Interviewer: The site on this DUF7455 domain-containing protein from Actinomycetota mixes hydrophobic side chains with a glycine-rich turn and a loop bearing an aspartate. How does a minibinder cover the greasy parts while satisfying polar groups that would otherwise bond with water?

The target is: MNATLTEAPNKVTEFDRCDACGAKAQVAVTLSGGGFLTFCRHHARKHREALEAVEARIVESELEEDQADEVASPR

The starting binder is: MSEEMRREYREIIRELERAERVLMRGRARRAYRILLRLIRRAEEARREHGAYFEDVVNHVKMVAFYAEKEDLDSARIYARIALRDLRRMLAAN

Predicted structure:
Amino acid sequence: MNATLTEAPNKVTEFDRCDACGAKAQVAVTLSGGGFLTFCRHHARKHREALEAVEARIVESELEEDQADEVASPR
Amino acid sequence: MSEEMRREYREIIRELERAERVLMRGRARRAYRILLRLIRRAEEARREHGAYFEDVVNHVKMVAFYAEKEDLDSARIYARIALRDLRRMLAAN
């Protein structure tokens, strides 16, 4: 079978910034039309319900943050 | 993108800018009413013109989600993101 999806999922890079606040992005979001958004963990969590309501694809960075208590930097 | 599609993009952007101004004045419910009509307009444009309007629908729905909840801060953030992305799409195509 000639697979049609050969591209890796969109991921944040070290150059991506949070679309909401400009901090380093740690979460990538792909909309169903191919649009690409990036967020820090704070704004990704804050906006998760809206993103899920439009069935966006969400991919988190795994860089240096597999500690369980990194959740929700305040602000 | 055809000239007809570009005109529709500009009209949707104009209405989203209006909703953003209403949000900035703290009128979440009034902004929501604008956004509901805009969702329907975006869905009709998607039906008529196709994929270029898929994310227009997604963006307006995300702003409306927060306007309905009267979460002004989130609605304002998402309106700014939506306008940026729609303007980029229009400029690139």

Designer: It begins with its third and fourth helices against the site. Every structure and effect on binding here is computed, a judgement of a predicted interface rather than a measurement.

Interviewer: Rate the binder mutation I81M: does it help, hurt, or do neither?

Designer: It hurts predicted binding badly. Ile81, on helix 4, rests against target Asp19 and Phe39. Methionine keeps both and reaches target Leu37, but binder Arg80 loses its hydrogen bond to the target's Ala20 backbone. The longer, unbranched chain may fit less neatly.

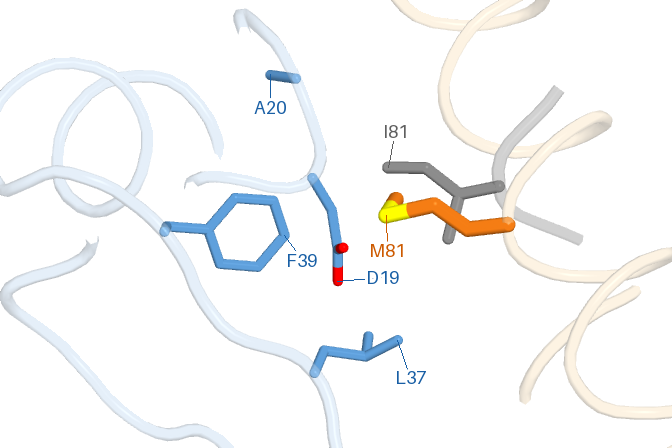
I81M near target Asp19, Ala20, Leu37 and Phe39, with the old side chain gray, the new one orange and target residues blue. Only one of the repeated predictions is pictured each time, with dashes for its possible hydrogen bonds; the text follows the consensus of the predictions, so the two can differ.

Interviewer: Is complex formation favoured or disfavoured by I81G?

Designer: Strongly disfavoured, in the prediction. No reliable bound arrangement emerges. Glycine removes the side chain covering target Asp19 and Phe39, and may also loosen the helix.

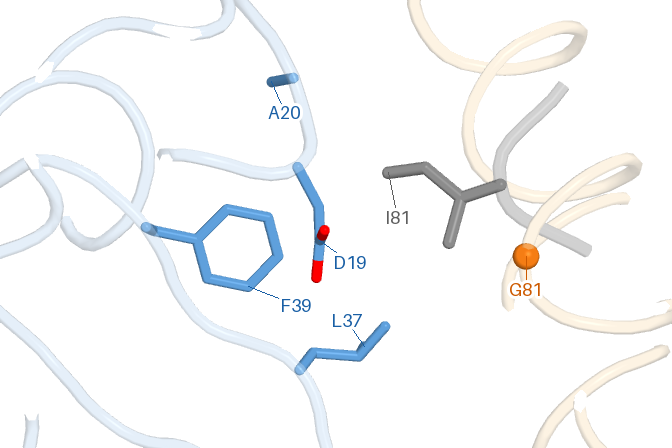
I81G beside target Asp19, Ala20, Leu37 and Phe39.

Interviewer: Is R84Q favourable or unfavourable for binding?

Designer: Very unfavourable, as modelled. Arg84 on helix 4 forms a salt bridge with target Asp19; with uncharged glutamine, the binder's placement becomes uncertain. That suggests the charge pair anchors it.

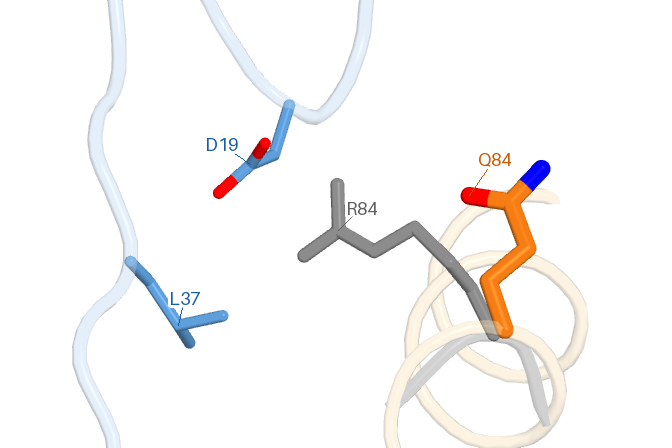
R84Q near target Asp19 and Leu37.

Interviewer: Is S74Q+Y78K a neutral change?

Designer: No, it's predicted to be highly detrimental. On helix 4, Ser74 grazes target Lys46 and His47, while Tyr78 lies against target Phe39 and His47. The new design has no dependable docking. Burying lysine's charge could be costly, but either mutation may be responsible.

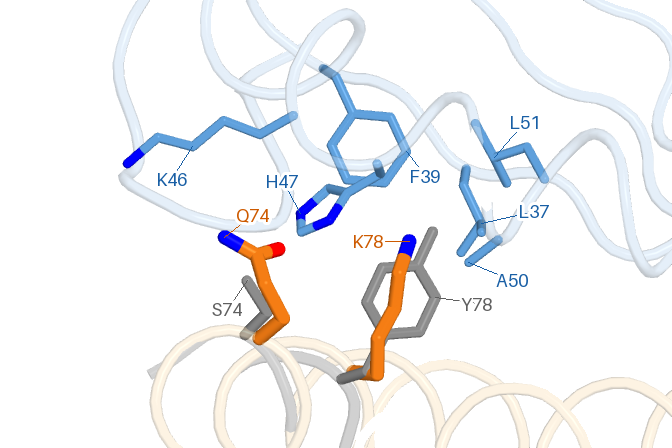
S74Q+Y78K with target Phe39, Lys46, His47 and their neighbours.

Interviewer: What does Y66P do to binding?

Designer: It enhances predicted binding, and this becomes the working design. Tyr66 on helix 3 hydrogen-bonds to target His47 and touches Ala50. Proline makes no lasting contact, but binder Phe65 gains target Ala53, and binder Tyr78 gains target Leu51. Proline usually disrupts helices; here it may let neighbours settle closer.

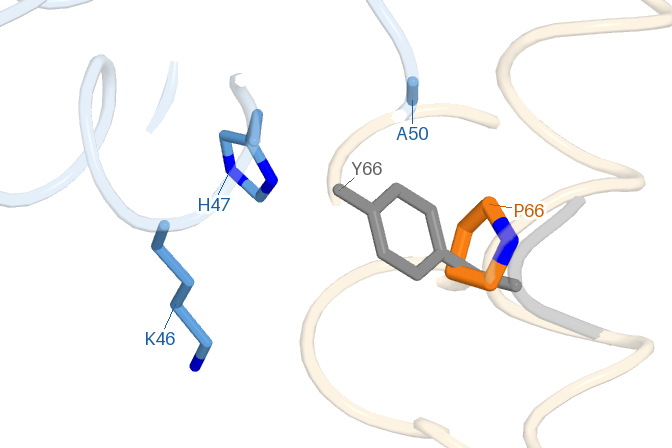
Y66P near target Lys46, His47 and Ala50.

Interviewer: Does D55S+I77E help, hurt, or make no difference?

Designer: It hurts severely in the prediction. Asp55 on helix 3 hydrogen-bonds to the backbone of target Gly33, Gly34 and Gly35, and Ile77 on helix 4 covers target Ala20. With both replaced, no trustworthy complex appears, and I can't divide the blame.

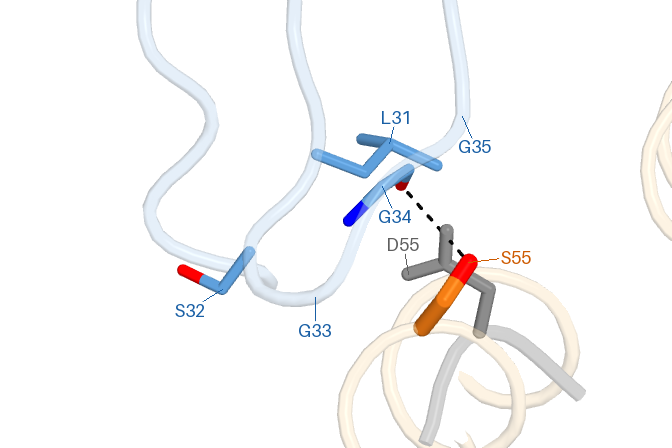
D55S beside the target stretch from Leu31 to Gly35.

Interviewer: Does D55E+R80Y favour or disfavour the complex?

Designer: It heavily disfavours the modelled complex, leaving its geometry unresolved. Glutamate may be too long for the target's glycine turn, while tyrosine probably cannot reproduce the bonds from Arg80, on helix 4, to the backbone of target Asp19 and Ala20. Neither effect is isolated.

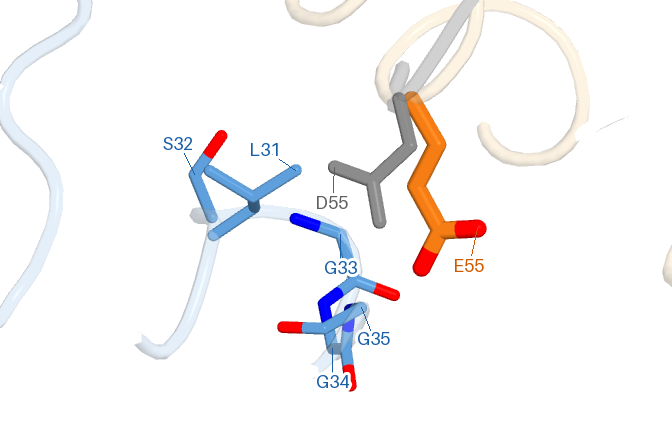
D55E, laid onto the earlier design's pose, beside target Leu31 to Gly35.

Interviewer: Would you call N58Y favourable or unfavourable?

Designer: Sharply unfavourable, by prediction. Asn58 on helix 3 hydrogen-bonds to target Ser32 and touches Val54. With tyrosine the binder finds no convincing position, perhaps because the ring lacks room.

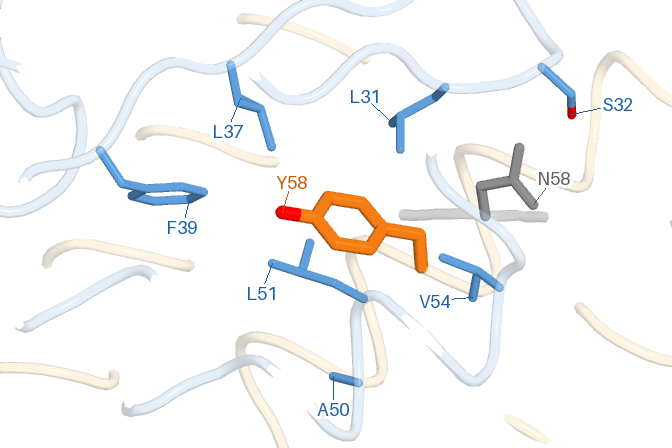
N58Y with target Leu31, Ser32, Val54 and surrounding residues.

Interviewer: Is M62L+Y78F neutral as far as binding goes?

Designer: No, it's computed to be beneficial, and both mutations join the working design. On helix 3, Leu62 keeps methionine's contacts with target Leu31 and Val54 and adds Ala50 and Leu51. Binder Phe78 retains tyrosine's partners without the hydroxyl. Better hydrophobic packing plausibly outweighs binder Asp55 losing some hold on the turn, though neither mutation earns sole credit.

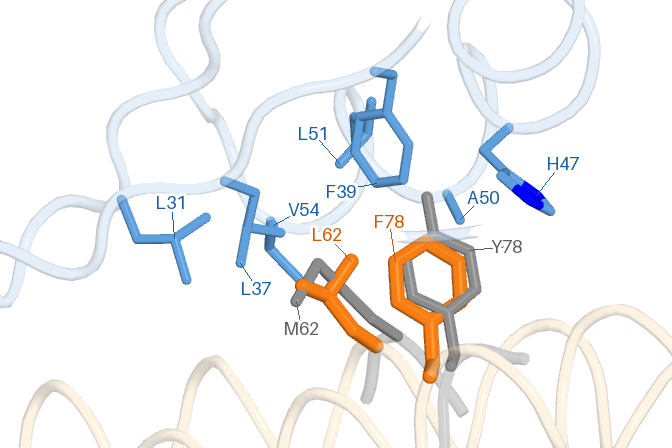
M62L+Y78F among target Leu31, Phe39, His47, Ala50, Leu51 and Val54.

Interviewer: Explain what E20R does.

Designer: It leaves predicted binding about unchanged and isn't kept. Neither side chain at this helix 1 position steadily touches the target, which probably explains why reversing the charge matters little.

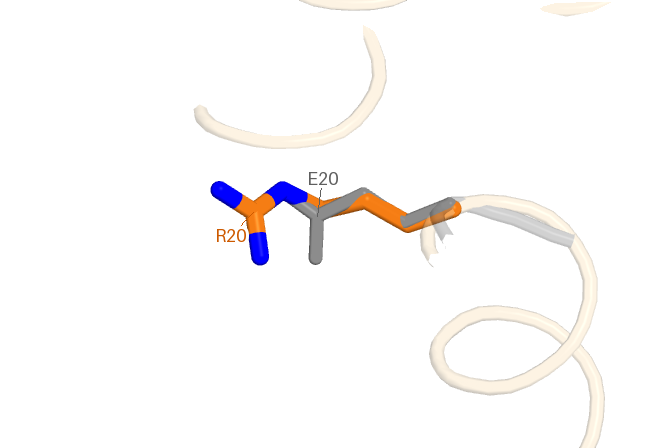
E20R, with no target residue close enough to draw.

Interviewer: How do you rate I81R: helpful, harmful or neutral?

Designer: Very harmful, as computed. Arginine adds a salt bridge to target Asp19 and a hydrogen bond to the target's Phe36 backbone. However, it gives up isoleucine's contact with target Phe39, and binder Phe78 loses target Leu51. The polar gains apparently cannot replace that packing.

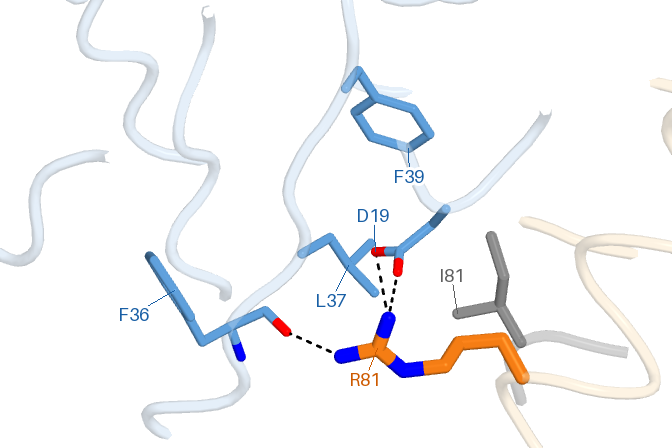
I81R near target Asp19, Phe36, Leu37 and Phe39.

Interviewer: Is complex formation favoured or disfavoured by L86I?

Designer: Favoured, the prediction says, so it enters the working design. Neither residue at this helix 4 position holds a target contact. Binder Asp55 regains target Leu31 and its bonds to Gly33 and Gly34, while binder Asn58, Leu62 and Phe78 each shed some packing. The effect seems indirect, and the contacts don't settle its cause.

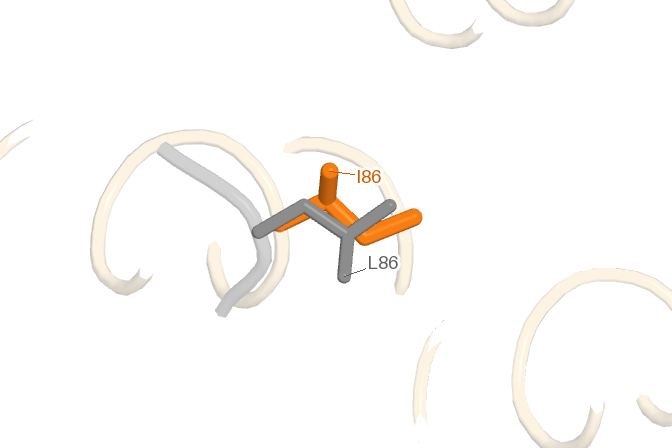
L86I, with no target residue near enough to show.

Interviewer: State whether I81T is favourable or unfavourable.

Designer: Unfavourable for expected binding. Where isoleucine presses on target Asp19 and Phe39, threonine only brushes Asp19 and Leu37. It shares the branched shape but is probably too small and polar.

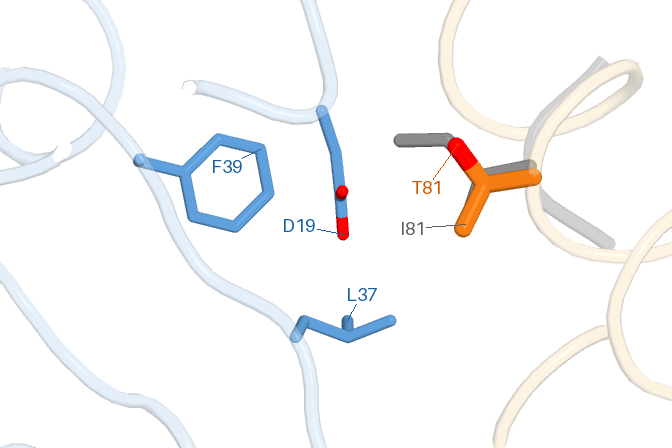
I81T beside target Asp19, Leu37 and Phe39.

Interviewer: Is E54S a neutral change?

Designer: Yes, about neutral as modelled, and it isn't adopted. Glu54 on helix 3 hydrogen-bonds to target Ser32 and leans on Gly33; serine merely skims Gly33. Water may readily replace that bond.

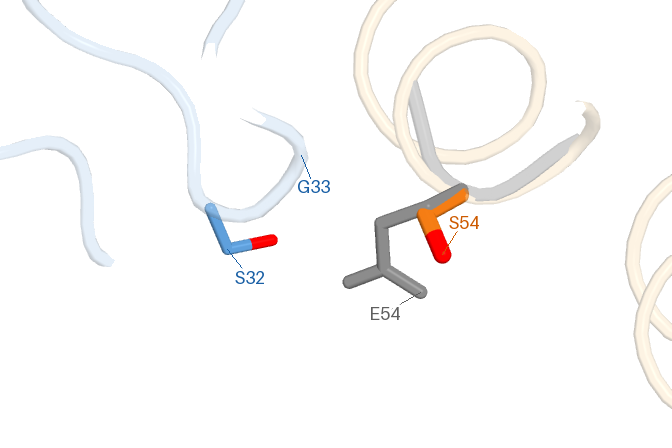
E54S near target Ser32 and Gly33.

Interviewer: What does N58T+F78L do to binding?

Designer: It leaves computed binding much the same, so the working design stands. Threonine preserves the bond to target Ser32 and adds packing against Leu31 and Val54. Leucine keeps target His47 but loses Phe39. Both may be tolerated, or a gain may offset a loss.

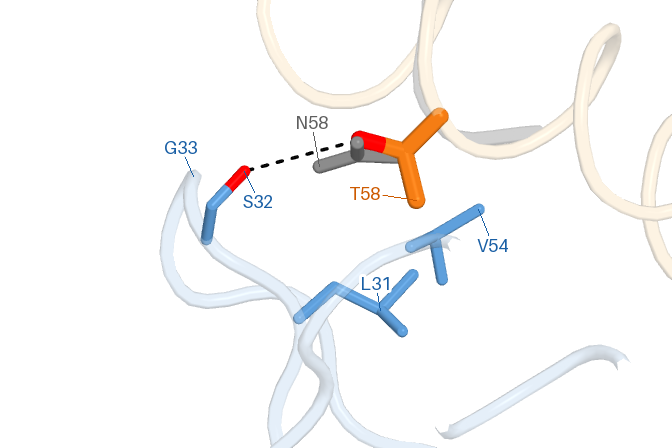
N58T with target Leu31, Ser32, Gly33 and Val54.

Interviewer: Does D55A+K69H help, hurt, or do neither?

Designer: It hurts predicted binding. Alanine still touches the target's glycine turn but loses aspartate's hydrogen bonds there. Further along helix 3, histidine drops Lys69's faint contact with target Glu49. I suspect the lost bonds, though this pair can't establish that.

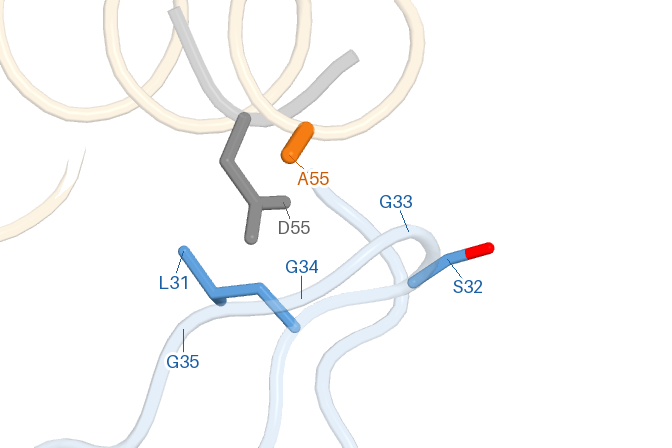
D55A alongside target Leu31 to Gly35.

Interviewer: Is the complex favoured or disfavoured by D55T alone?

Designer: Disfavoured, as modelled. Threonine bonds to the backbone of target Gly34, whereas aspartate spans Gly33 to Gly35. Binder Asn58 also shifts its bond to the backbone of target Ser32. A hydroxyl seemingly cannot hold this turn as a carboxylate does.

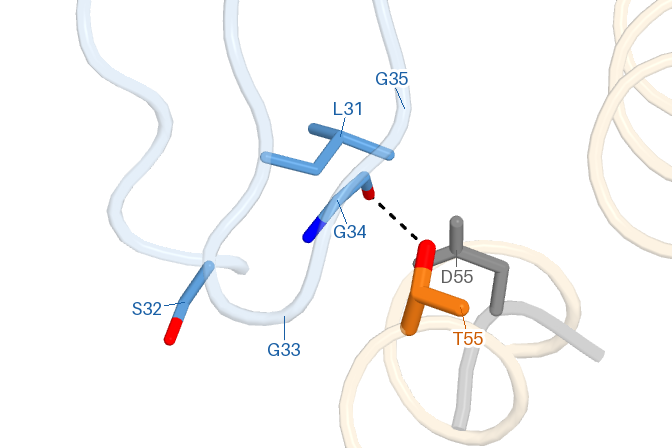
D55T alongside target Leu31 to Gly35.

Interviewer: Is L62Y favourable or unfavourable?

Designer: Strongly unfavourable in the prediction. Tyrosine keeps target Leu51 and Val54 but trades Ala50 for Leu37. Binder Glu54 loses its packing, and binder Asp55 its bond to target Gly34. Despite a new bond from binder Ser74 to target His47, the bulky ring may push helix 3 out of place.

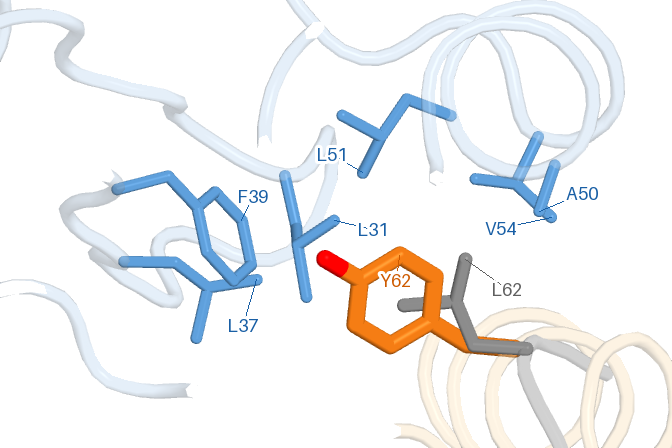
L62Y among target Leu31, Leu37, Phe39, Ala50, Leu51 and Val54.

Interviewer: Which design comes out best overall?

Designer: The one carrying M62L+Y66P+Y78F+L86I. It is predicted to bind far better than the start, with a confidently modelled interface.

Its sequence is: MSEEMRREYREIIRELERAERVLMRGRARRAYRILLRLIRRAEEARREHGAYFEDVVNHVKLVAFPAEKEDLDSARIFARIALRDIRRMLAAN

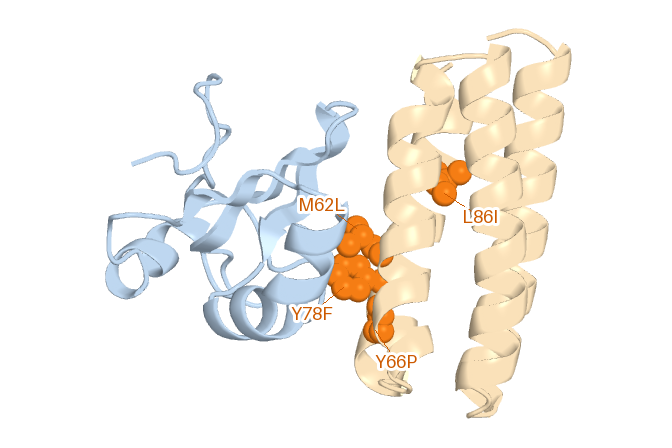
The final complex, with the target pale blue, the binder pale orange and the side chains of M62L+Y66P+Y78F+L86I as orange spheres.

Interviewer: So what does this target want from a binder?

Designer: The predictions favour closely fitted hydrophobic side chains between polar anchors. Binder Leu62 meets target Ala50, Leu51 and Val54, with binder Phe65 nearby, while binder Phe78 and Ile81 cover target Phe39. For anchors, they favour aspartate at binder position 55, bonding to the glycine turn, and arginine at 84, pairing with target Asp19, whose backbone binder Arg80 also holds. Proline at 66 and isoleucine at 86 appear to help indirectly.

They disfavour tyrosine at binder positions 58 and 62, removing either anchor's charge, and making Ile81 longer, smaller or more polar. Extra contacts alone don't ensure better predicted binding, especially when they displace existing packing.